# Nanobody variants against a Prevotella SprT-like domain-containing protein

Target, a SprT-like domain-containing protein from Prevotella: MEITTAYLKEAFNKYNEEIFGDTLPMPNLRVSNAKRRLGSMSYRMQKTWRKTHRSFTITVSNYYDIPQPLIEDTLIHEMIHYEIAYKNLKDTSAHGTLFRQRMEEINRKYHRNITISKRMMDYAPRQDDPTETFLVLAIELNDGSHLLSSVARTVIANLESQMKRVSKISNYGWYVTQDPYFRNFSRVRTLRAHAVSAEEFARLTAQMTLIRDKSGWTEP

Starting nanobody, numbered sequentially along the chain: EVQLVESGGGVVQPGGSLRLSCAASGFISSRTRAYWYRQAAGIERELIAAINFGGRSNYVDSVKGRFTISRDNSENTMYLQMNSLRAEDTGLYYCARDRNADLIDLSDANDIWGQGTLVTVSS

Predicted complex (target, then binder):
Amino acid sequence: MEITTAYLKEAFNKYNEEIFGDTLPMPNLRVSNAKRRLGSMSYRMQKTWRKTHRSFTITVSNYYDIPQPLIEDTLIHEMIHYEIAYKNLKDTSAHGTLFRQRMEEINRKYHRNITISKRMMDYAPRQDDPTETFLVLAIELNDGSHLLSSVARTVIANLESQMKRVSKISNYGWYVTQDPYFRNFSRVRTLRAHAVSAEEFARLTAQMTLIRDKSGWTEP
Amino acid sequence: EVQLVESGGGVVQPGGSLRLSCAASGFISSRTRAYWYRQAAGIERELIAAINFGGRSNYVDSVKGRFTISRDNSENTMYLQMNSLRAEDTGLYYCARDRNADLIDLSDANDIWGQGTLVTVSS
Repeated sequence: MEITTAYLKEAFNKYNEEIFGDTLPMPNLRVSNAKRRLGSMSYRMQKTWRKTHRSFTITVSNYYDIPQPLIEDTLIHEMIHYEIAYKNLKDTSAHGTLFRQRMEEINRKYHRNITISKRMMDYAPRQDDPTETFLVLAIELNDGSHLLSSVARTVIANLESQMKRVSKISNYGWYVTQDPYFRNFSRVRTLRAHAVSAEEFARLTAQMTLIRDKSGWTEP
Repeated sequence: EVQLVESGGGVVQPGGSLRLSCAASGFISSRTRAYWYRQAAGIERELIAAINFGGRSNYVDSVKGRFTISRDNSENTMYLQMNSLRAEDTGLYYCARDRNADLIDLSDANDIWGQGTLVTVSS
């Protein structure tokens, strides 16, 4: 489904009335082409000479070809963030106690499937980019866990320095691939990685080109 | 906010044993990895044991064979059995958990930490 600003306005008004008691003012609604997330809520503080204003923005990505119920659940997810921020409620974290209680309440009452995180690897982009190349950091932890990350190329040296200080890490390797599995990975600049099964780790890394590992060795 | 609470610390003679417990208050996914750290006076906190959801564990060499990490996923609780204690094992012991089972932040700053329990090994 293609997402338009007009659609988002209509959906916002519908769910504001149905779920949020019509208490939320219309925020700035944006459609993005983001690959790393389906939606976001943000705000900025602006002072005028008389008052401080908060300007709220909800963004929904149009990058993926996703069904309408998931678009709606994405919007409602961001509206929970908006409600907490607009009402100056204090939560334990971004997806803390207040967020989770509200999410579970909405899921129960309205038969929704709102979640904390989503695996975008289940969805195709609306337009393919088969030439996209990913820099993948593959990590093995001391407890036998396997992690994969899509990384910005500019941070390799910095992350290698940081990994020397992380005693949890037993081994790592840097790979290059065009495998579409990584389209749904956020491109990170910090040591954040996705847990995967040992089988999936082995299958994926076997198809990728190793360029550097813990020893500094690269392909012969 | 989720809190981790360590218990079971105390004073023990060399060669003795202690069992530490770590209980969570509030919500933590039982699928997150769990850790024990220790900190001796004047030294940086060190990771000594880790356990994943499936029960696979790992240890630093200095405690391997003497310490056993375990977890009870139904009670969302983990343990450290410490045997054959030595004077160098004296320190403040912390439990820690990842916040997210699927997206792991490998910097320790984002982990959930307990306040620590003191273990003293002295004759």

All structures and outcomes described here are computed predictions, not measurements.

## Trial 1: D105Q

The D105Q substitution in CDR3 is predicted to reduce affinity for the target. It replaces a carboxylate with a longer, neutral amide, but neither design has a reliable binding pose, so contacts cannot explain the loss. The starting nanobody remains the template, the best design so far and the basis of the next trial.

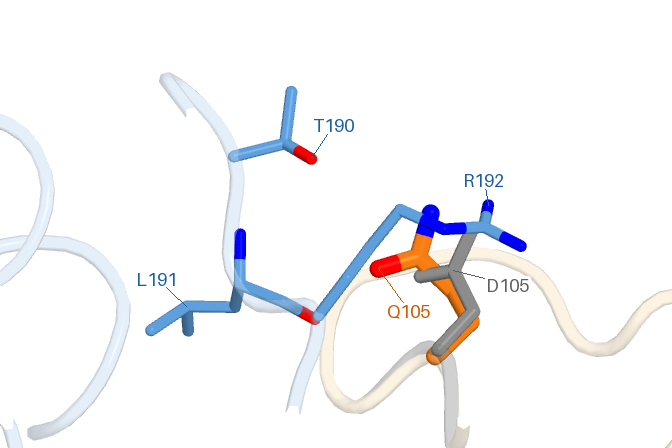
D105Q beside target T190, L191 and R192, with the old side chain gray, the new one orange and target residues blue. Only one of the repeated predictions is pictured each time, with dashes for its possible hydrogen bonds; the text counts only contacts that most of the models share.

## Trial 2: I104Y

The I104Y variant is predicted to bind less tightly than the template. A large aromatic ring may fit this CDR3 position poorly, although both poses are too uncertain to show it. The change is dropped.

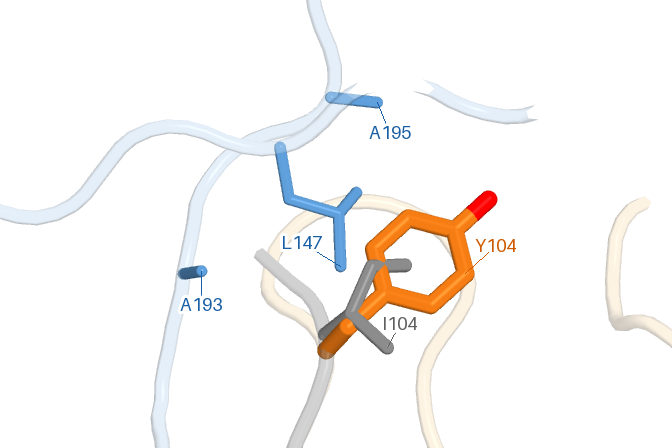
I104Y with target L147, A193 and A195.

## Trial 3: I104V

Predicted binding by the I104V variant surpasses that of the template. The nanobody now adopts a well-defined pose, in which V104 rests against target L147 and forms a main-chain hydrogen bond with target A193. Valine is smaller than isoleucine or tyrosine, which may let the backbones meet while preserving hydrophobic contact. This variant becomes the template.

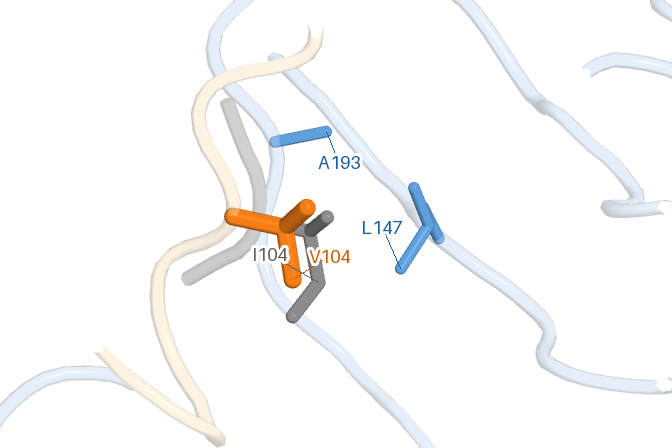
I104V with target L147 and A193, the old binder superimposed on the new pose.

## Trial 4: N100D/V104P

Compared with the template, the CDR3 variant N100D/V104P is expected to bind far more weakly. N100 has no consistent target contact, whereas V104 pairs with the backbone of target A193. Proline lacks an amide hydrogen and could disrupt that pairing, but the variant cannot be placed reliably, and neither change is tested alone. Both are discarded.

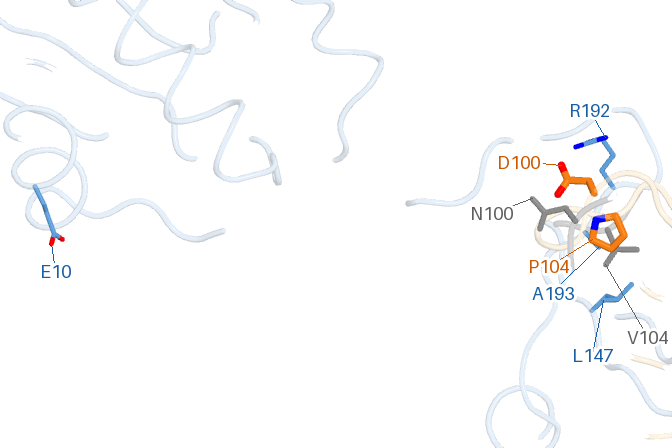
N100D/V104P with target E10, L147, R192 and A193.

## Trial 5: R31N/D102W

The computed effect of R31N/D102W is strongly unfavorable for binding. In the template, R31 in CDR1 has no stable partner, while D102 in CDR3 makes a main-chain hydrogen bond with target A195. The variant has no dependable pose. Tryptophan may crowd the paired backbones, though R31N could also contribute. The template is unchanged.

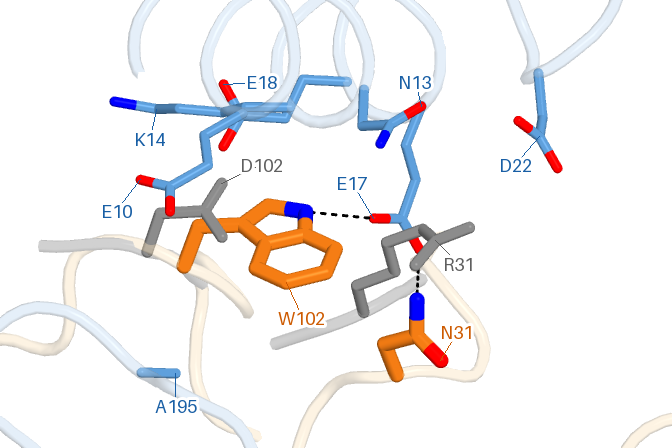
R31N/D102W with target residues including E10, K14, E17 and A195.

## Trial 6: Y35W

The Y35W substitution in CDR1 enhances predicted affinity. Both rings lie against target K168, and the contact differences arise elsewhere. Binder R33 gains a salt bridge to target D143, plus packing and a hydrogen bond with target S145. Binder R56 and N58 lose packing against target D143 and N142, respectively, and binder D98 loses its salt bridge to target K168. The larger indole may help by resettling its neighbors. Y35W is carried forward.

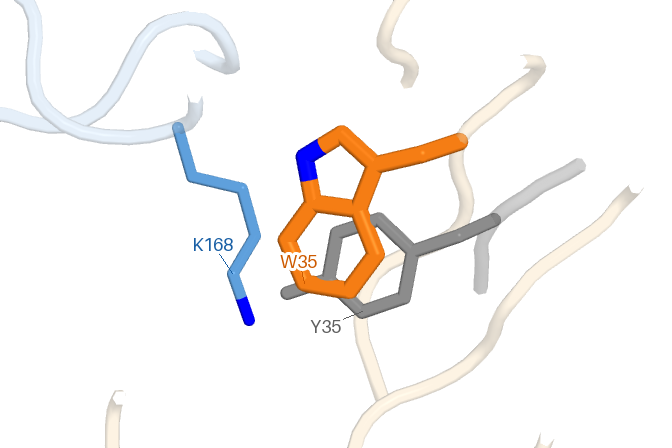
Y35W with target K168.

## Trial 7: N58V/L106Y

The modelled complex with N58V/L106Y is much less tight than that with the template. Beforehand, N58 in CDR2 hydrogen-bonds to the backbone of target N142. L106 in CDR3 nestles among target I139, L141, L147 and I169 and pairs with the backbone of target L191. Afterward, the pose is unresolved. Valine cannot make the side-chain hydrogen bond, and tyrosine may be too large or polar for the aliphatic patch, so either could be responsible. Neither is kept.

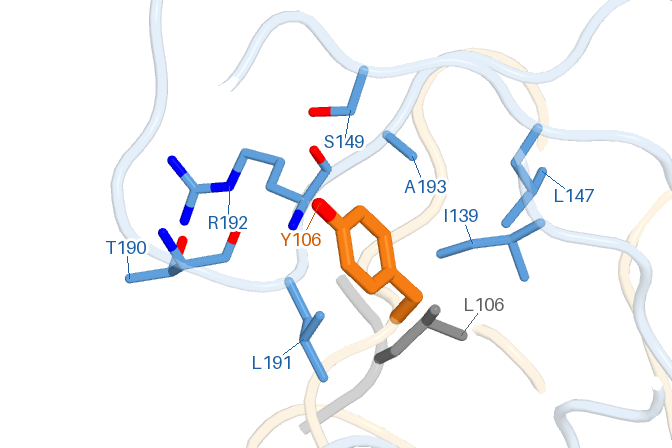
L106Y with target residues including I139, L147 and L191, the variant superimposed on the earlier design's pose.

## Trial 8: R56N/S107N

Computed binding by R56N/S107N exceeds that of the template. In CDR2, R56 only grazes target D143 and G144, whereas N56 hydrogen-bonds to the backbone of D143. In CDR3, position 107 goes from no persistent contact to a light touch on target L191. The new hydrogen bond is a plausible cause, but its contribution is not isolated. Both changes enter the template.

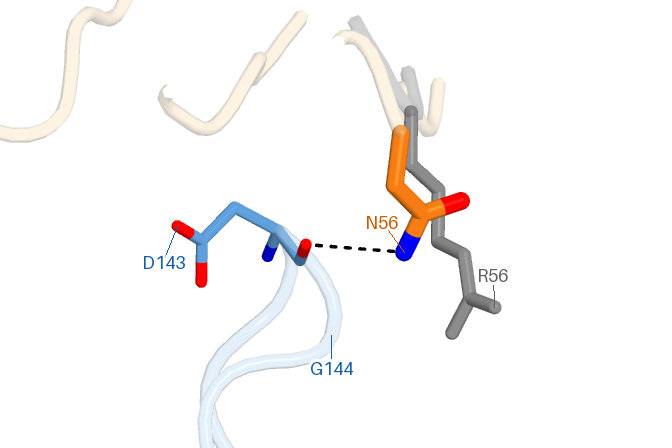
R56N with target D143 and G144.

## Trial 9: R33K/L103E

Relative to the template, R33K/L103E is predicted to bind much more weakly. K33 in CDR1 contacts target L141 and D143 but lacks arginine's salt bridge to D143 and hydrogen bond to S145. In CDR3, L103 lies against target A193 and H194, whereas E103 only brushes R192 and A193. Binder N56 also loses its hydrogen bond, although binder D98 regains its salt bridge to target K168. Lost hydrophobic packing and lost polar contacts may both matter. The template stands.

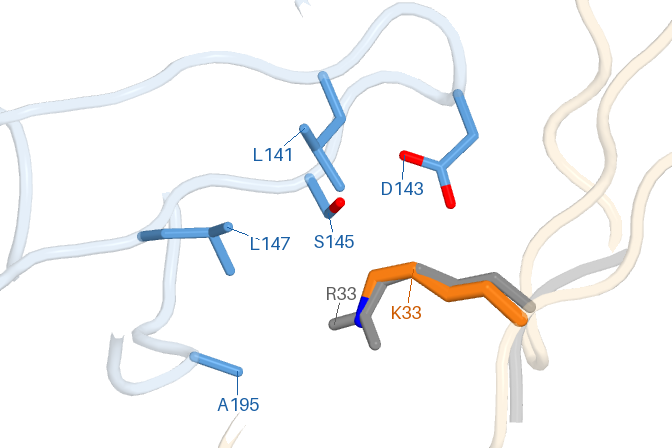
R33K with target L141, D143, S145, L147 and A195.

## Trial 10: R33Q/D111K

The predicted effect of R33Q/D111K is favorable for binding. Q33 gives up arginine's contacts with target D143 and S145 and scarcely reaches target A195. In CDR3, D111K replaces a salt bridge to target K168 with a nearby like charge. These local contacts do not explain the gain.

The pose shifts, however. Binder F27 now packs against target N107 and R108, and binder W35 moves from target K168 to L141. Binder L47 and A50 lose contact with target S167 and D143, respectively. The new aromatic packing may outweigh the losses, though neither change can be credited alone. Both are retained.

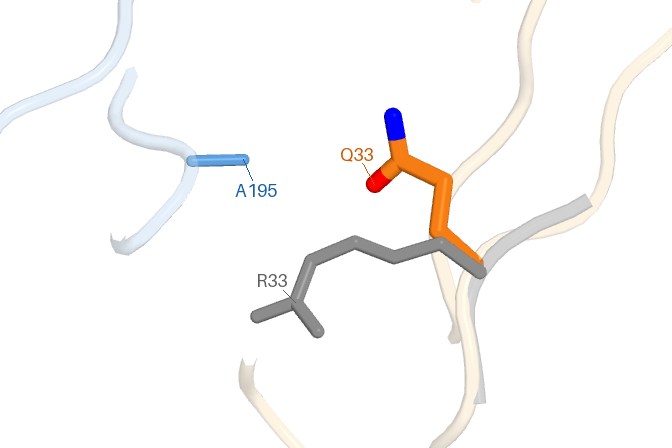
R33Q with target A195, the old binder superimposed on the new pose.

## Trial 11: A101Q

The A101Q substitution in CDR3 is about neutral with respect to predicted affinity. Alanine makes only marginal contact with target N113, and glutamine finds no lasting partner, suggesting that this side chain contributes little. The template keeps A101.

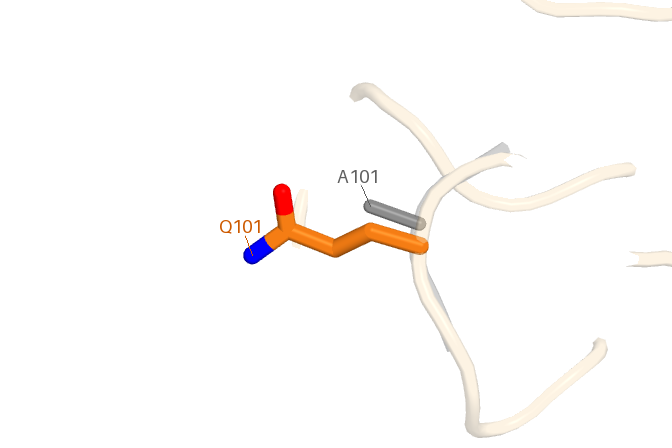
A101Q, with no target residue close enough to be drawn.

## Trial 12: D105L

The D105L variant is modelled as binding far less tightly than the template. D105 lies against target R192 and forms a salt bridge with it. Leucine cannot supply that charge pairing, which may explain why the variant has no reliable pose. D105 stays.

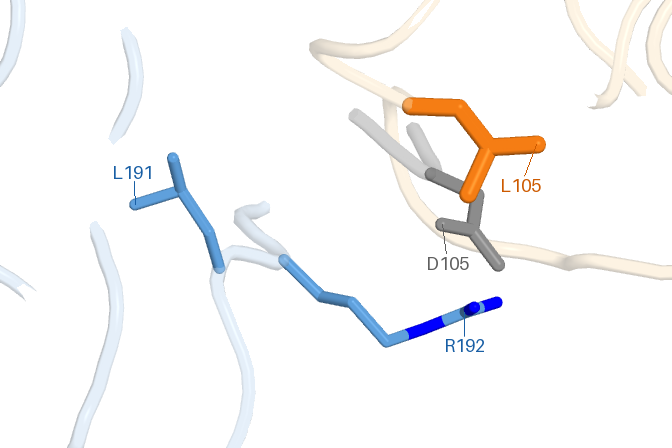
D105L with target L191 and R192.

## Trial 13: N58K

Predicted binding by N58K falls far behind that of the template. N58 sits against target D143, G144 and S145, while K58 loses the S145 contact and gains no salt bridge to D143. Binder Y59 loses its main-chain hydrogen bond with target D143, and binder F27 leaves target N107 and R108. The longer, charged side chain may fit this turn poorly and unseat distant contacts. The change is dropped.

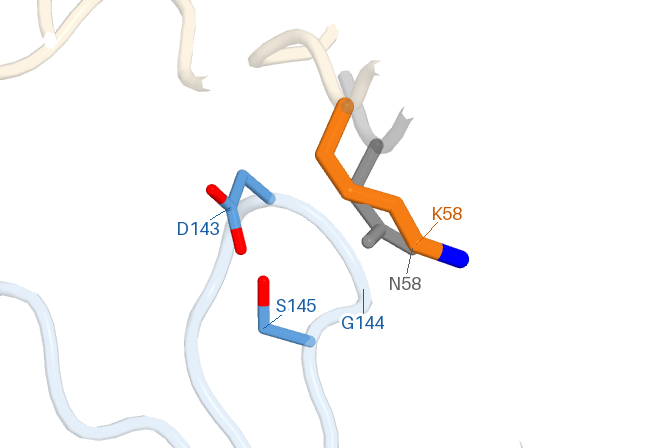
N58K with target D143, G144 and S145.

## Trial 14: D105T

Against the template, D105T is expected to bind far more weakly. Threonine is small and polar but lacks the charge that pairs aspartate with target R192, and the pose again becomes uncertain. Glutamine, leucine and threonine all fare worse here, suggesting that the negative charge matters. The template is retained.

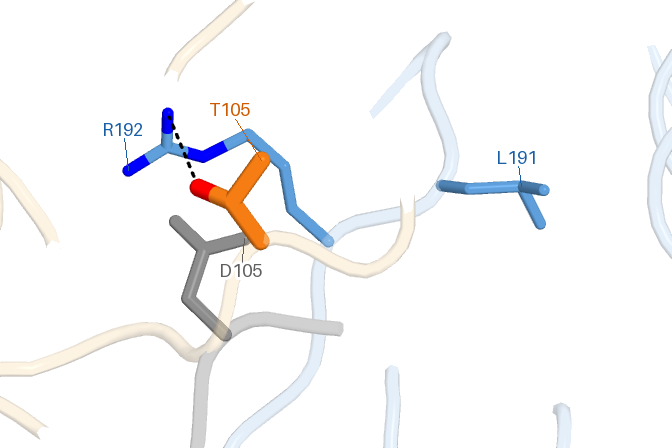
D105T with target L191 and R192.

## R33Q/Y35W/R56N/I104V/S107N/D111K

The best design overall is the variant from trial 10. It has a confidently modelled interface and is predicted to bind far better than the starting nanobody.

Final sequence: EVQLVESGGGVVQPGGSLRLSCAASGFISSRTQAWWYRQAAGIERELIAAINFGGNSNYVDSVKGRFTISRDNSENTMYLQMNSLRAEDTGLYYCARDRNADLVDLNDANKIWGQGTLVTVSS

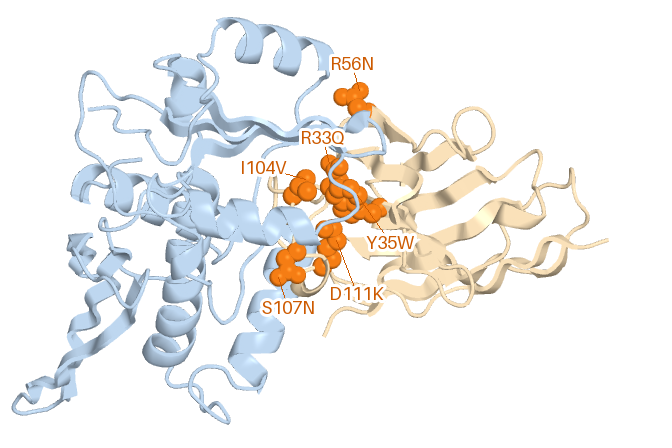
The final complex, with the target pale blue, the binder pale orange and side chains that differ from the start as orange spheres.

The predictions favor a CDR3 whose backbone pairs with the target segment from L191 to H194. Along it, they prefer compact V104 against target L147 and acidic D105 opposite target R192. Aliphatic L103 covers target A193 and H194, and L106 meets target I139, L141, L147 and L191, although both leucines are varied only in paired changes.

Outside CDR3, the models favor a short, neutral N58 against target D143 to S145, beside the backbone hydrogen bond of binder Y59. Aromatic W35 and F27 engage target L141 and the helix at target N107 and R108, respectively. Binder Y37 and D108 offer target K168 a hydrogen bond and a salt bridge.

The predictions disfavor larger side chains at binder position 104, loss of the acid at 105 and lysine at 58. Paired changes also argue, less directly, against tryptophan at 102, glutamate at 103, proline at 104 and tyrosine at 106.